# Mutating a minibinder against ParE

The target was the plasmid stabilization system protein ParE from Prosthecobacter.

Target sequence: MGAQVLILPLALADLEEAAEFYDEQEPGLGIEVYAFLKQCLLSLRQTAGLHRQKRGIYRYVVLGRFPYYSVYYRLEAGIALIAAVIDNRRDPQFNEDLLKSRF

Starting minibinder sequence: SEEELERARELFEKIKEIIKKGDGPAAEVAKLFAKANANVIAILIRIFRREGSPEERDAFFSILRELEQ

Modelled complex:
């Protein structure tokens, strides 16, 4: 009944970048943010399709411990194709350009 | 878009050949997906559903399950 989650390589790289950002602030914190975000992505097995979408691109605004990210994905044939994990705190133009490059 | 459809059809043909060859198909598909955007991959999934043989569909979606990890 749930969806399959496919984390595309560039979205996985986004998680790694988030982990690097937090490790620079406090060694060891990167592991925690990576695990947290990974679990958020996998929660789409249950919630894919329930988020706001624009032209078939869904935006899942992450809540909880690290509530600073949005997950962008397409849903096709029960498969959530995760293309980007964007840090909402970065410059809006940078994020818009990044998102464009992923879709 | 028309460009995305063309790229998805190119991937469809390449992946059919990868499946036929049978040598490390998940790794080869992962390399292709690293260079494709989510729109192209979504169209590709649709093409396999609609135009793939039963064997090709089974192999392709099995590859996708392997990549889920």
């Amino acid at each position: 009944m749930g969806a399959q989650v496919l984390i595309l390589p560039l979205a996985l790289a986004d998680l790694e970048e988030a982990a690097e950002f937090y490790d620079e602030q406090e060694p060891g914190l990167g592991i925690e943010v990576y695990a947290f975000l990974k679990q958020c992505l996998l929660s789409l097995r249950q919630t894919a399709g329930l988020h706001r979408q624009k032209r078939g691109i869904y935006r899942y605004v992450v809540l909880g411990r690290f509530p600073y990210y949005s997950v962008y994905y397409r849903l096709e044939a029960g498969i959530a194709l995760i293309a980007a994990v964007i840090d909402n705190r970065r410059d809006p133009q940078f994020n818009e350009d990044l998102l464009k490059s992923r879709f | 878009s028309e460009e995305e459809l063309e790229r998805a059809r190119e991937l469809f043909e390449k992946i059919k050949e990868i499946i036929k060859k049978g040598d490390g198909p998940a790794a080869e598909v992962a390399k292709l997906f690293a260079k494709a955007n989510a729109n192209v991959i979504a169209i590709l999934i649709r093409i396999f559903r609609r135009e793939g043989s039963p064997e090709e569909r089974d192999a392709f979606f099995s590859i996708l399950r392997e990549l889920e990890q």

All structures and effects here were computed by modelling and comparing interfaces, and none was measured.

1. The double mutation N39E and L67Y came out behind the starting design in the prediction. On binder helix 3, Asn39 had hydrogen-bonded to target Arg74 and rested against Phe103. Glu39 formed a salt bridge with Arg74 but left the aromatic ring, while Tyr67 on helix 4 reached target Leu6 and Pro9. Losing Phe103 may have outweighed those gains. The starting design remained the current lead.

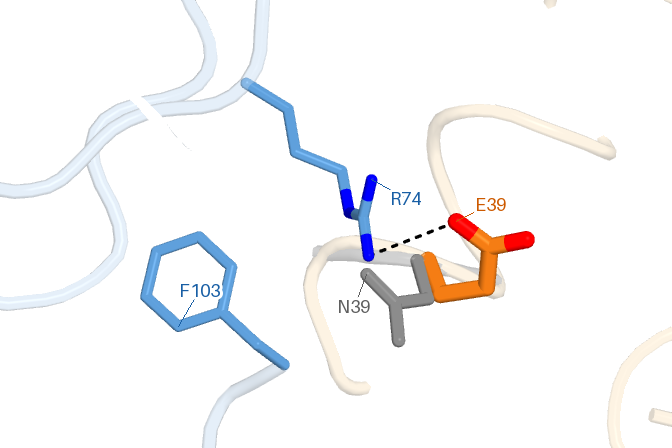
N39E beside target Arg74 and Phe103, with the old side chain in gray, the new one in orange and target residues in blue. Here and below, any dashes link polar atoms that lie close in one sampled model; the text counts only contacts that most of the models share.

2. With R49K and E68L, the modelled interface deteriorated. Glu68, in the binder's tail, had lain against target Gln4 and Val5 and formed a salt bridge with Arg45; leucine met Gln4 and Leu6 instead. Lys49 only grazed target Ala77, and binder Phe61 lost target Ile79, so the cost could have arisen in several places.

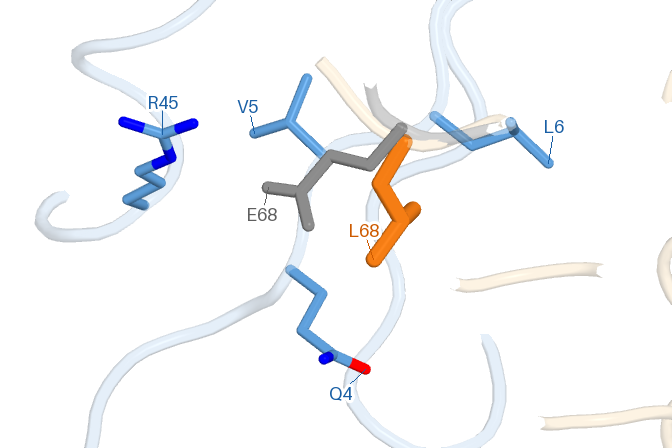
E68L with target Gln4, Val5, Leu6 and Arg45.

3. Together, A34D, A42L, I45V and L67R were expected to hurt badly. The model found no reliable placement for the binder. Its Ala34 had sat against target Pro9, Ala42 against Glu76, and Ile45 across Glu76, Ile79 and Leu81. New charges beside nonpolar surface could have been responsible, as could the reshaping of helix 3.

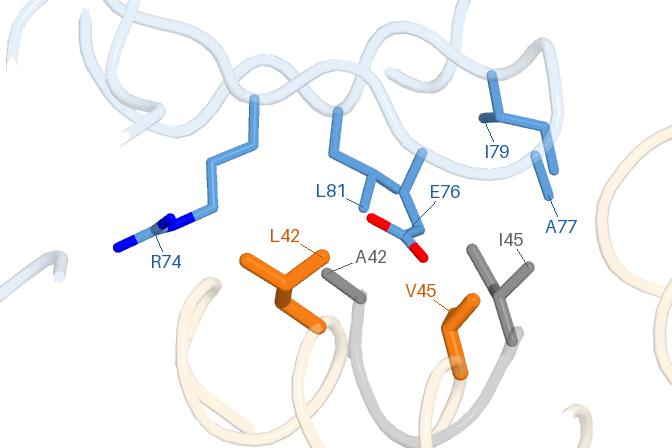
A42L and I45V with target Arg74, Glu76, Ala77, Ile79 and Leu81.

4. A42M, F61V, R65P and E68W came out far behind in the prediction. The binder shifted, with Met42 reaching target Arg74 and Leu81, and Trp68 meeting Ile7, Lys38 and Leu42. However, Val61 gave up the phenylalanine's contact with target Ile79, and binder Ile45 lost Glu76 and Leu81. Proline lacks a backbone amide hydrogen, so it may also have disturbed helix 4.

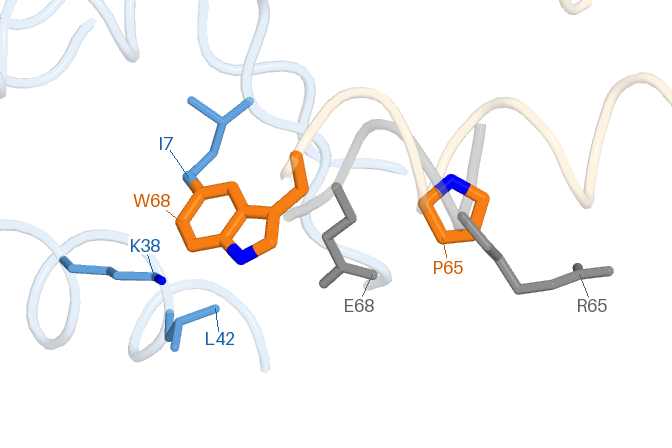
E68W and R65P with target Ile7, Lys38 and Leu42, the old binder overlaid on the new pose.

5. Pairing R49K with E68K left the modelled interface essentially unchanged. Binder Lys49 kept the contact with target Ala77, while Lys68 replaced the salt bridge with a positive charge near target Arg45. Tolerance of that reversal suggested the bridge contributed little, and that its loss alone did not explain trial 2.

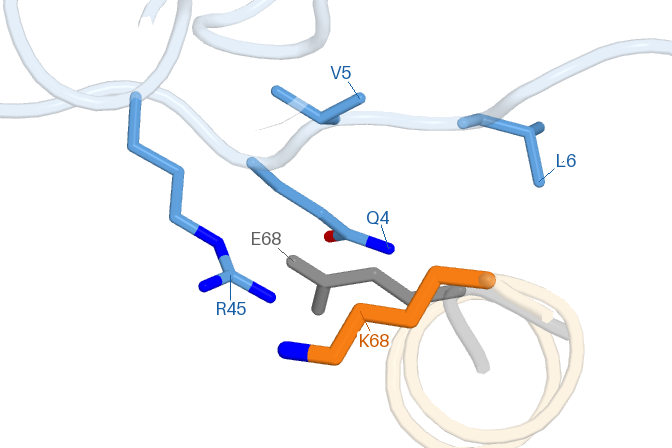
E68K with target Gln4, Val5, Leu6 and Arg45.

6. N37V was expected to hurt severely. Asn37, in the binder loop before helix 3, had only brushed target Arg102 and Phe103, yet with valine there the complex could not be modelled with confidence. Such light contacts did not explain the result. A polar side chain may have been needed to support the loop or the start of the helix.

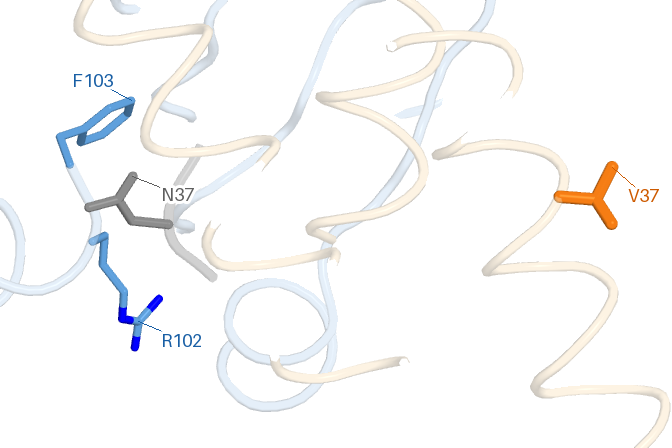
N37V with target Arg102 and Phe103, the variant overlaid on the earlier design's pose.

7. The modelled interface deteriorated under I45T and R49E. The smaller, polar Thr45 on binder helix 3 kept target Glu76 but lost the hydrophobic Ile79 and Leu81. Glu49 traded the contact with target Ala77 for a negative charge near Glu76. Poorer packing and repulsion were both plausible causes, and new contacts from helix 4 did not make up the difference.

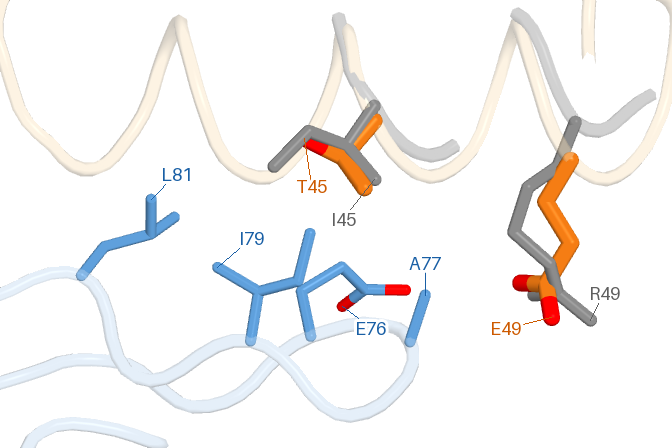
I45T and R49E with target Glu76, Ala77, Ile79 and Leu81.

8. E68D came out behind in the prediction. Binder Asp68 retained the contacts with target Gln4 and Val5 and the salt bridge to Arg45, so the contacts offered no explanation. Preserving a charge pair did not guarantee an equally good design.

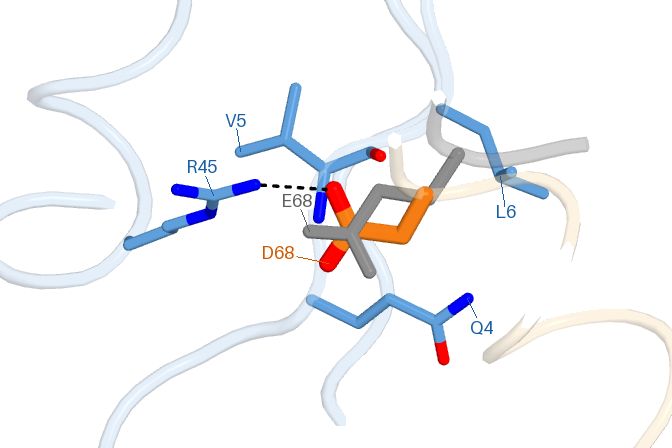
E68D with target Gln4, Val5, Leu6 and Arg45.

9. Combining A38I, I41V, R65S and E68D made the modelled interface deteriorate sharply. On binder helix 3, Ala38 had touched only target Phe103, whereas isoleucine also reached Leu8, Arg74, Leu81 and Ala83. Meanwhile Val41 lost target Leu8, Asn39 lost Phe103 and Asp68 lost Gln4; Ser65 stayed marginal. With the unfavorable E68D included, the effect of enlarging position 38 could not be judged.

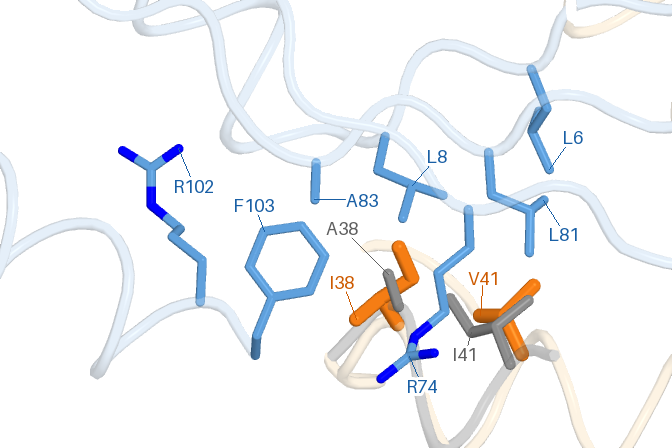
A38I and I41V with target Leu6, Leu8, Arg74, Leu81, Ala83, Arg102 and Phe103.

10. R65W and L67V were expected to hurt considerably. Both helix 4 positions had been at the fringe of the interface; now Trp65 pressed on target Gln4 and Val67 on Leu6, while binder Glu68 lost Gln4. These changes hardly accounted for so large a setback, though valine's low helix propensity may have contributed.

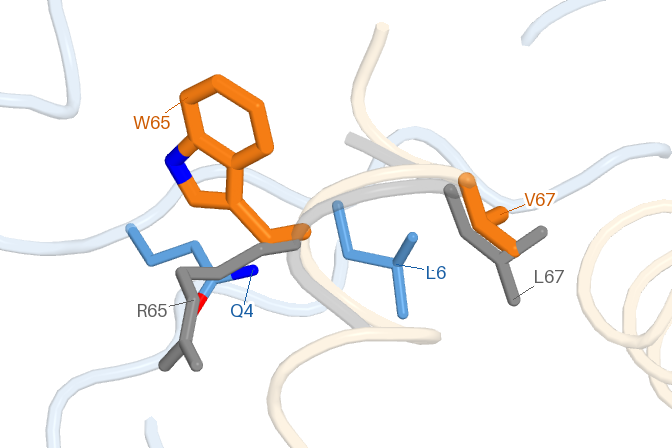
R65W and L67V with target Gln4 and Leu6.

11. A38V came out ahead in the prediction. Binder Val38 kept the alanine's contact with target Phe103 and added Leu8, Arg74, Leu81 and Ala83. The branched side chain probably filled a largely hydrophobic hollow that alanine had left partly empty. Isoleucine had reached the same residues in trial 9, where accompanying mutations may have masked a benefit. This variant became the current lead.

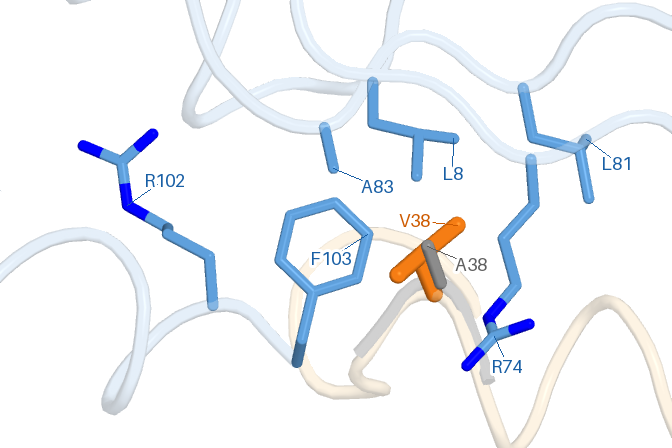
A38V with target Leu8, Arg74, Leu81, Ala83, Arg102 and Phe103.

12. A27R and A30W came out level with the current lead in the prediction. Neither alanine on binder helix 2 had made a lasting target contact. Arg27 made none either, but Trp30 lay against target Pro9 and Leu12, and binder Phe33 and Ala34 also engaged Pro9. The extra packing brought no clear gain, and the pair was not kept.

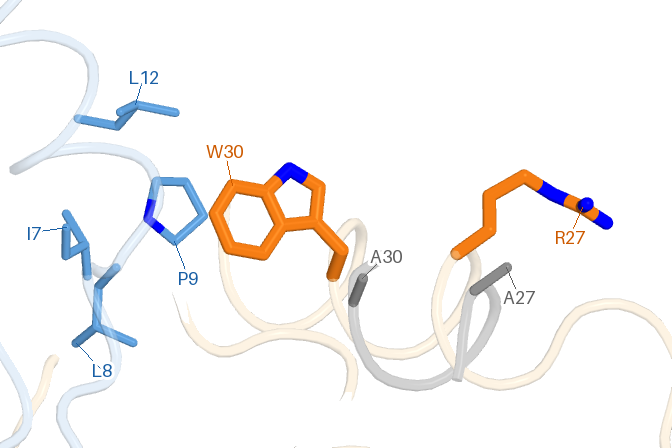
A30W and A27R with target Ile7, Leu8, Pro9 and Leu12.

13. A42V was expected neither to help nor to hurt. Binder Val42 added target Arg74 to the existing contact with Glu76. However, binder Asn39 lost target Phe103, and binder Arg46 came near the like-charged Arg74. Gains and losses may have cancelled, and the current lead stood.

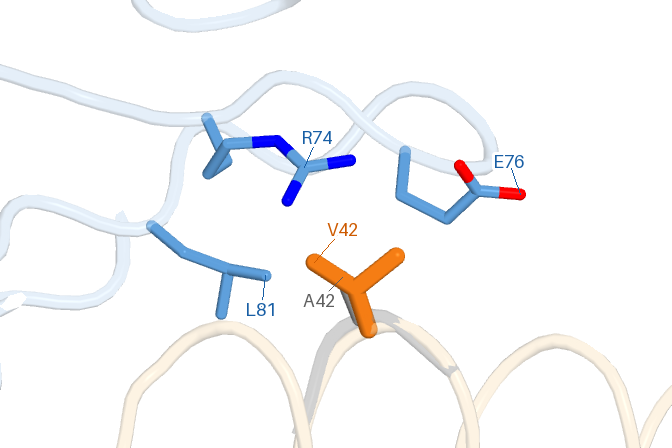
A42V with target Arg74, Glu76 and Leu81.

14. With N37K, I41Y, F61W and E68I, the modelled interface deteriorated greatly. Binder Lys37 leaned more fully on target Arg102 and Phe103, and Trp61 kept Ile79, but Tyr41 lost Leu81. Ile68 lay along target Gln4, Val5 and Leu6 without the glutamate's polar bonds, and binder Leu64 lost its backbone hydrogen bond to Gln4. The bulkier rings may have fitted poorly, though no mutation was isolated.

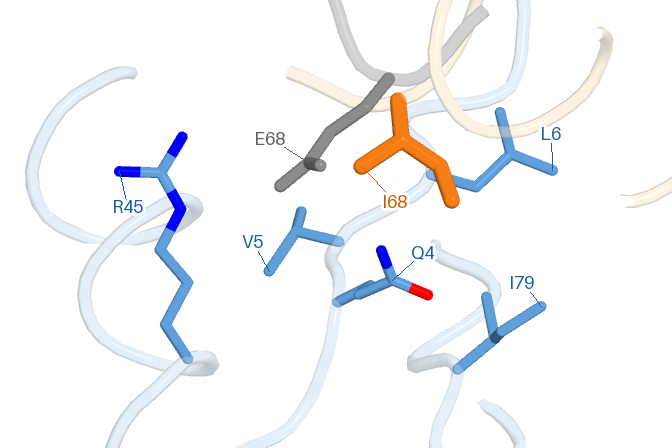
E68I with target Gln4, Val5, Leu6, Arg45 and Ile79.

15. A34G, R46N, L64E and Q69E finished far behind in the prediction. Asn46 gave up the arginine's salt bridge to target Glu76. Glu64 lost the backbone hydrogen bond to target Gln4 and brought a charge against hydrophobic Leu6. Binder Glu69 drifted off the target, and Gly34, a poor helix former, only skimmed target Pro9 and Leu10. Any of these could have contributed.

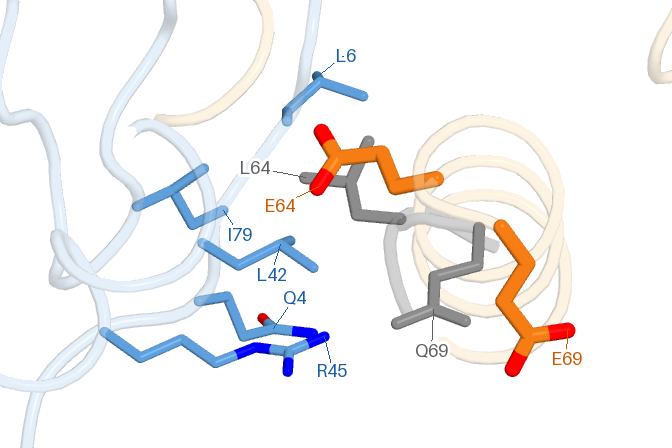
L64E and Q69E with target Gln4, Leu6, Leu42, Arg45 and Ile79.

16. A42G, R49A, E68I and Q69H were expected to hurt greatly. Binder His69 gained backbone hydrogen bonds to target Val5 and Arg45 and contacts with Ile7 and Lys38, while Ile68 again replaced polar bonds with packing. On helix 3, Gly42 largely withdrew from target Glu76 and Ala49 left Ala77. A better-attached tail apparently could not offset losses elsewhere, perhaps including a less stable helix.

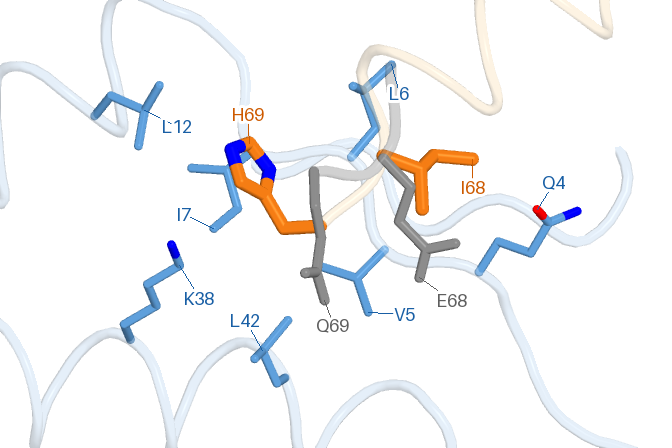
Q69H and E68I with target Gln4, Val5, Leu6, Ile7, Leu12, Lys38 and Leu42.

17. The modelled interface improved with A42V and E68S. Binder Val42 again met target Arg74 and Glu76. Ser68 dropped the salt bridge to target Arg45 and only lightly touched Gln4, Val5 and Leu6, while binder Leu64 gained Ile79 and binder Ile45 lost Leu81. Since A42V alone had been neutral, the gain pointed to serine or to the pairing; a small, uncharged residue may have let the tail settle differently. Both mutations joined Val38 in the current lead.

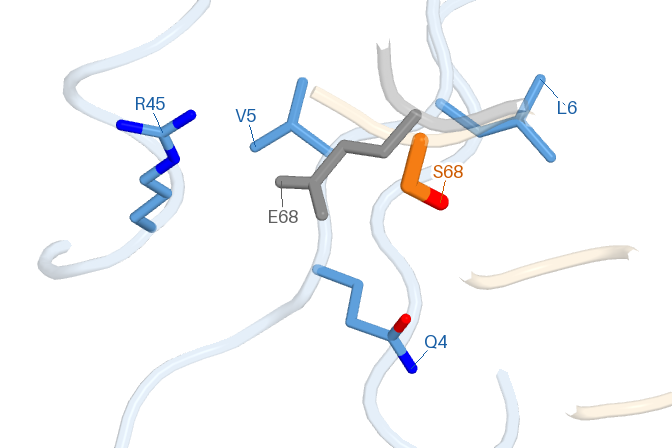
E68S with target Gln4, Val5, Leu6 and Arg45.

18. K20R, P25M, A30W and N37T came out ahead in the prediction. Binder Thr37 sat more closely against target Arg102 and Phe103 than asparagine had, and both it and Asn39 hydrogen-bonded to the Phe103 backbone. Threonine resembles valine in shape but carries a hydroxyl, which might explain the contrast with trial 6. Trp30 again covered target Pro9 and Leu12, whereas Arg20 and Met25 stayed off the target. No single mutation could be credited, and all were carried into the current lead.

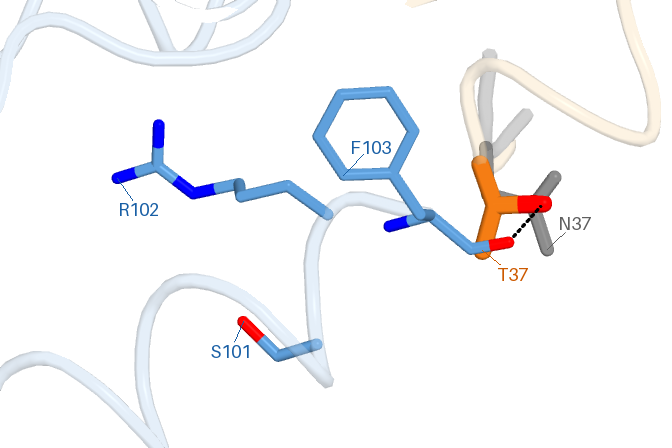
N37T with target Ser101, Arg102 and Phe103.

19. R65K made no appreciable difference to the modelled interface. Like arginine, lysine on binder helix 4 only grazed target Gln4, so the swap preserved both the charge and the peripheral role. It was not retained.

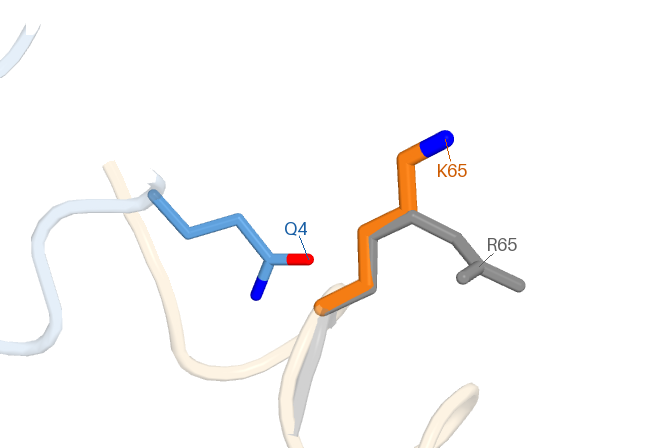
R65K with target Gln4.

The best design overall came from trial 18 and finished far ahead of the start in the prediction, with a confidently modelled interface. It carried K20R, P25M, A30W, N37T, A38V, A42V and E68S.

Final sequence: SEEELERARELFEKIKEIIRKGDGMAAEVWKLFAKATVNVIVILIRIFRREGSPEERDAFFSILRELSQ

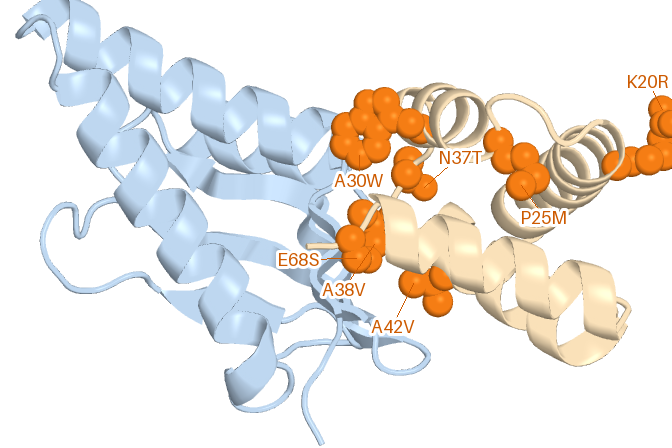
The final complex, with the target in pale blue, the binder in pale orange and side chains that differ from the start as orange spheres.

The predictions favored a binder anchored by hydrophobic side chains on helix 3. Val38, the clearest single gain, sat among target Leu8, Arg74, Ala83 and Phe103, with Ile41 alongside on Leu8 and Leu81. Binder Val42, Ile45 and the positively charged Arg46 met target Glu76. On the flanks, binder Trp30, Phe33 and Ala34 covered target Pro9, while Phe61 and Leu64 covered Ile79.

At the edges, the predictions favored neutral polar residues: binder Thr37 and Asn39 bonding to the backbone of target Phe103, and a small Ser68 bonding to Gln4, with Gln69 pairing backbones with Val5. A salt bridge to target Arg45 was dispensable. They argued against valine at binder position 37 and aspartate at 68. Less certainly, because these came in combinations, they disfavored shrinking Ile41 or Ile45, placing an acid near target Glu76, and putting glycine or proline into the contacting helices.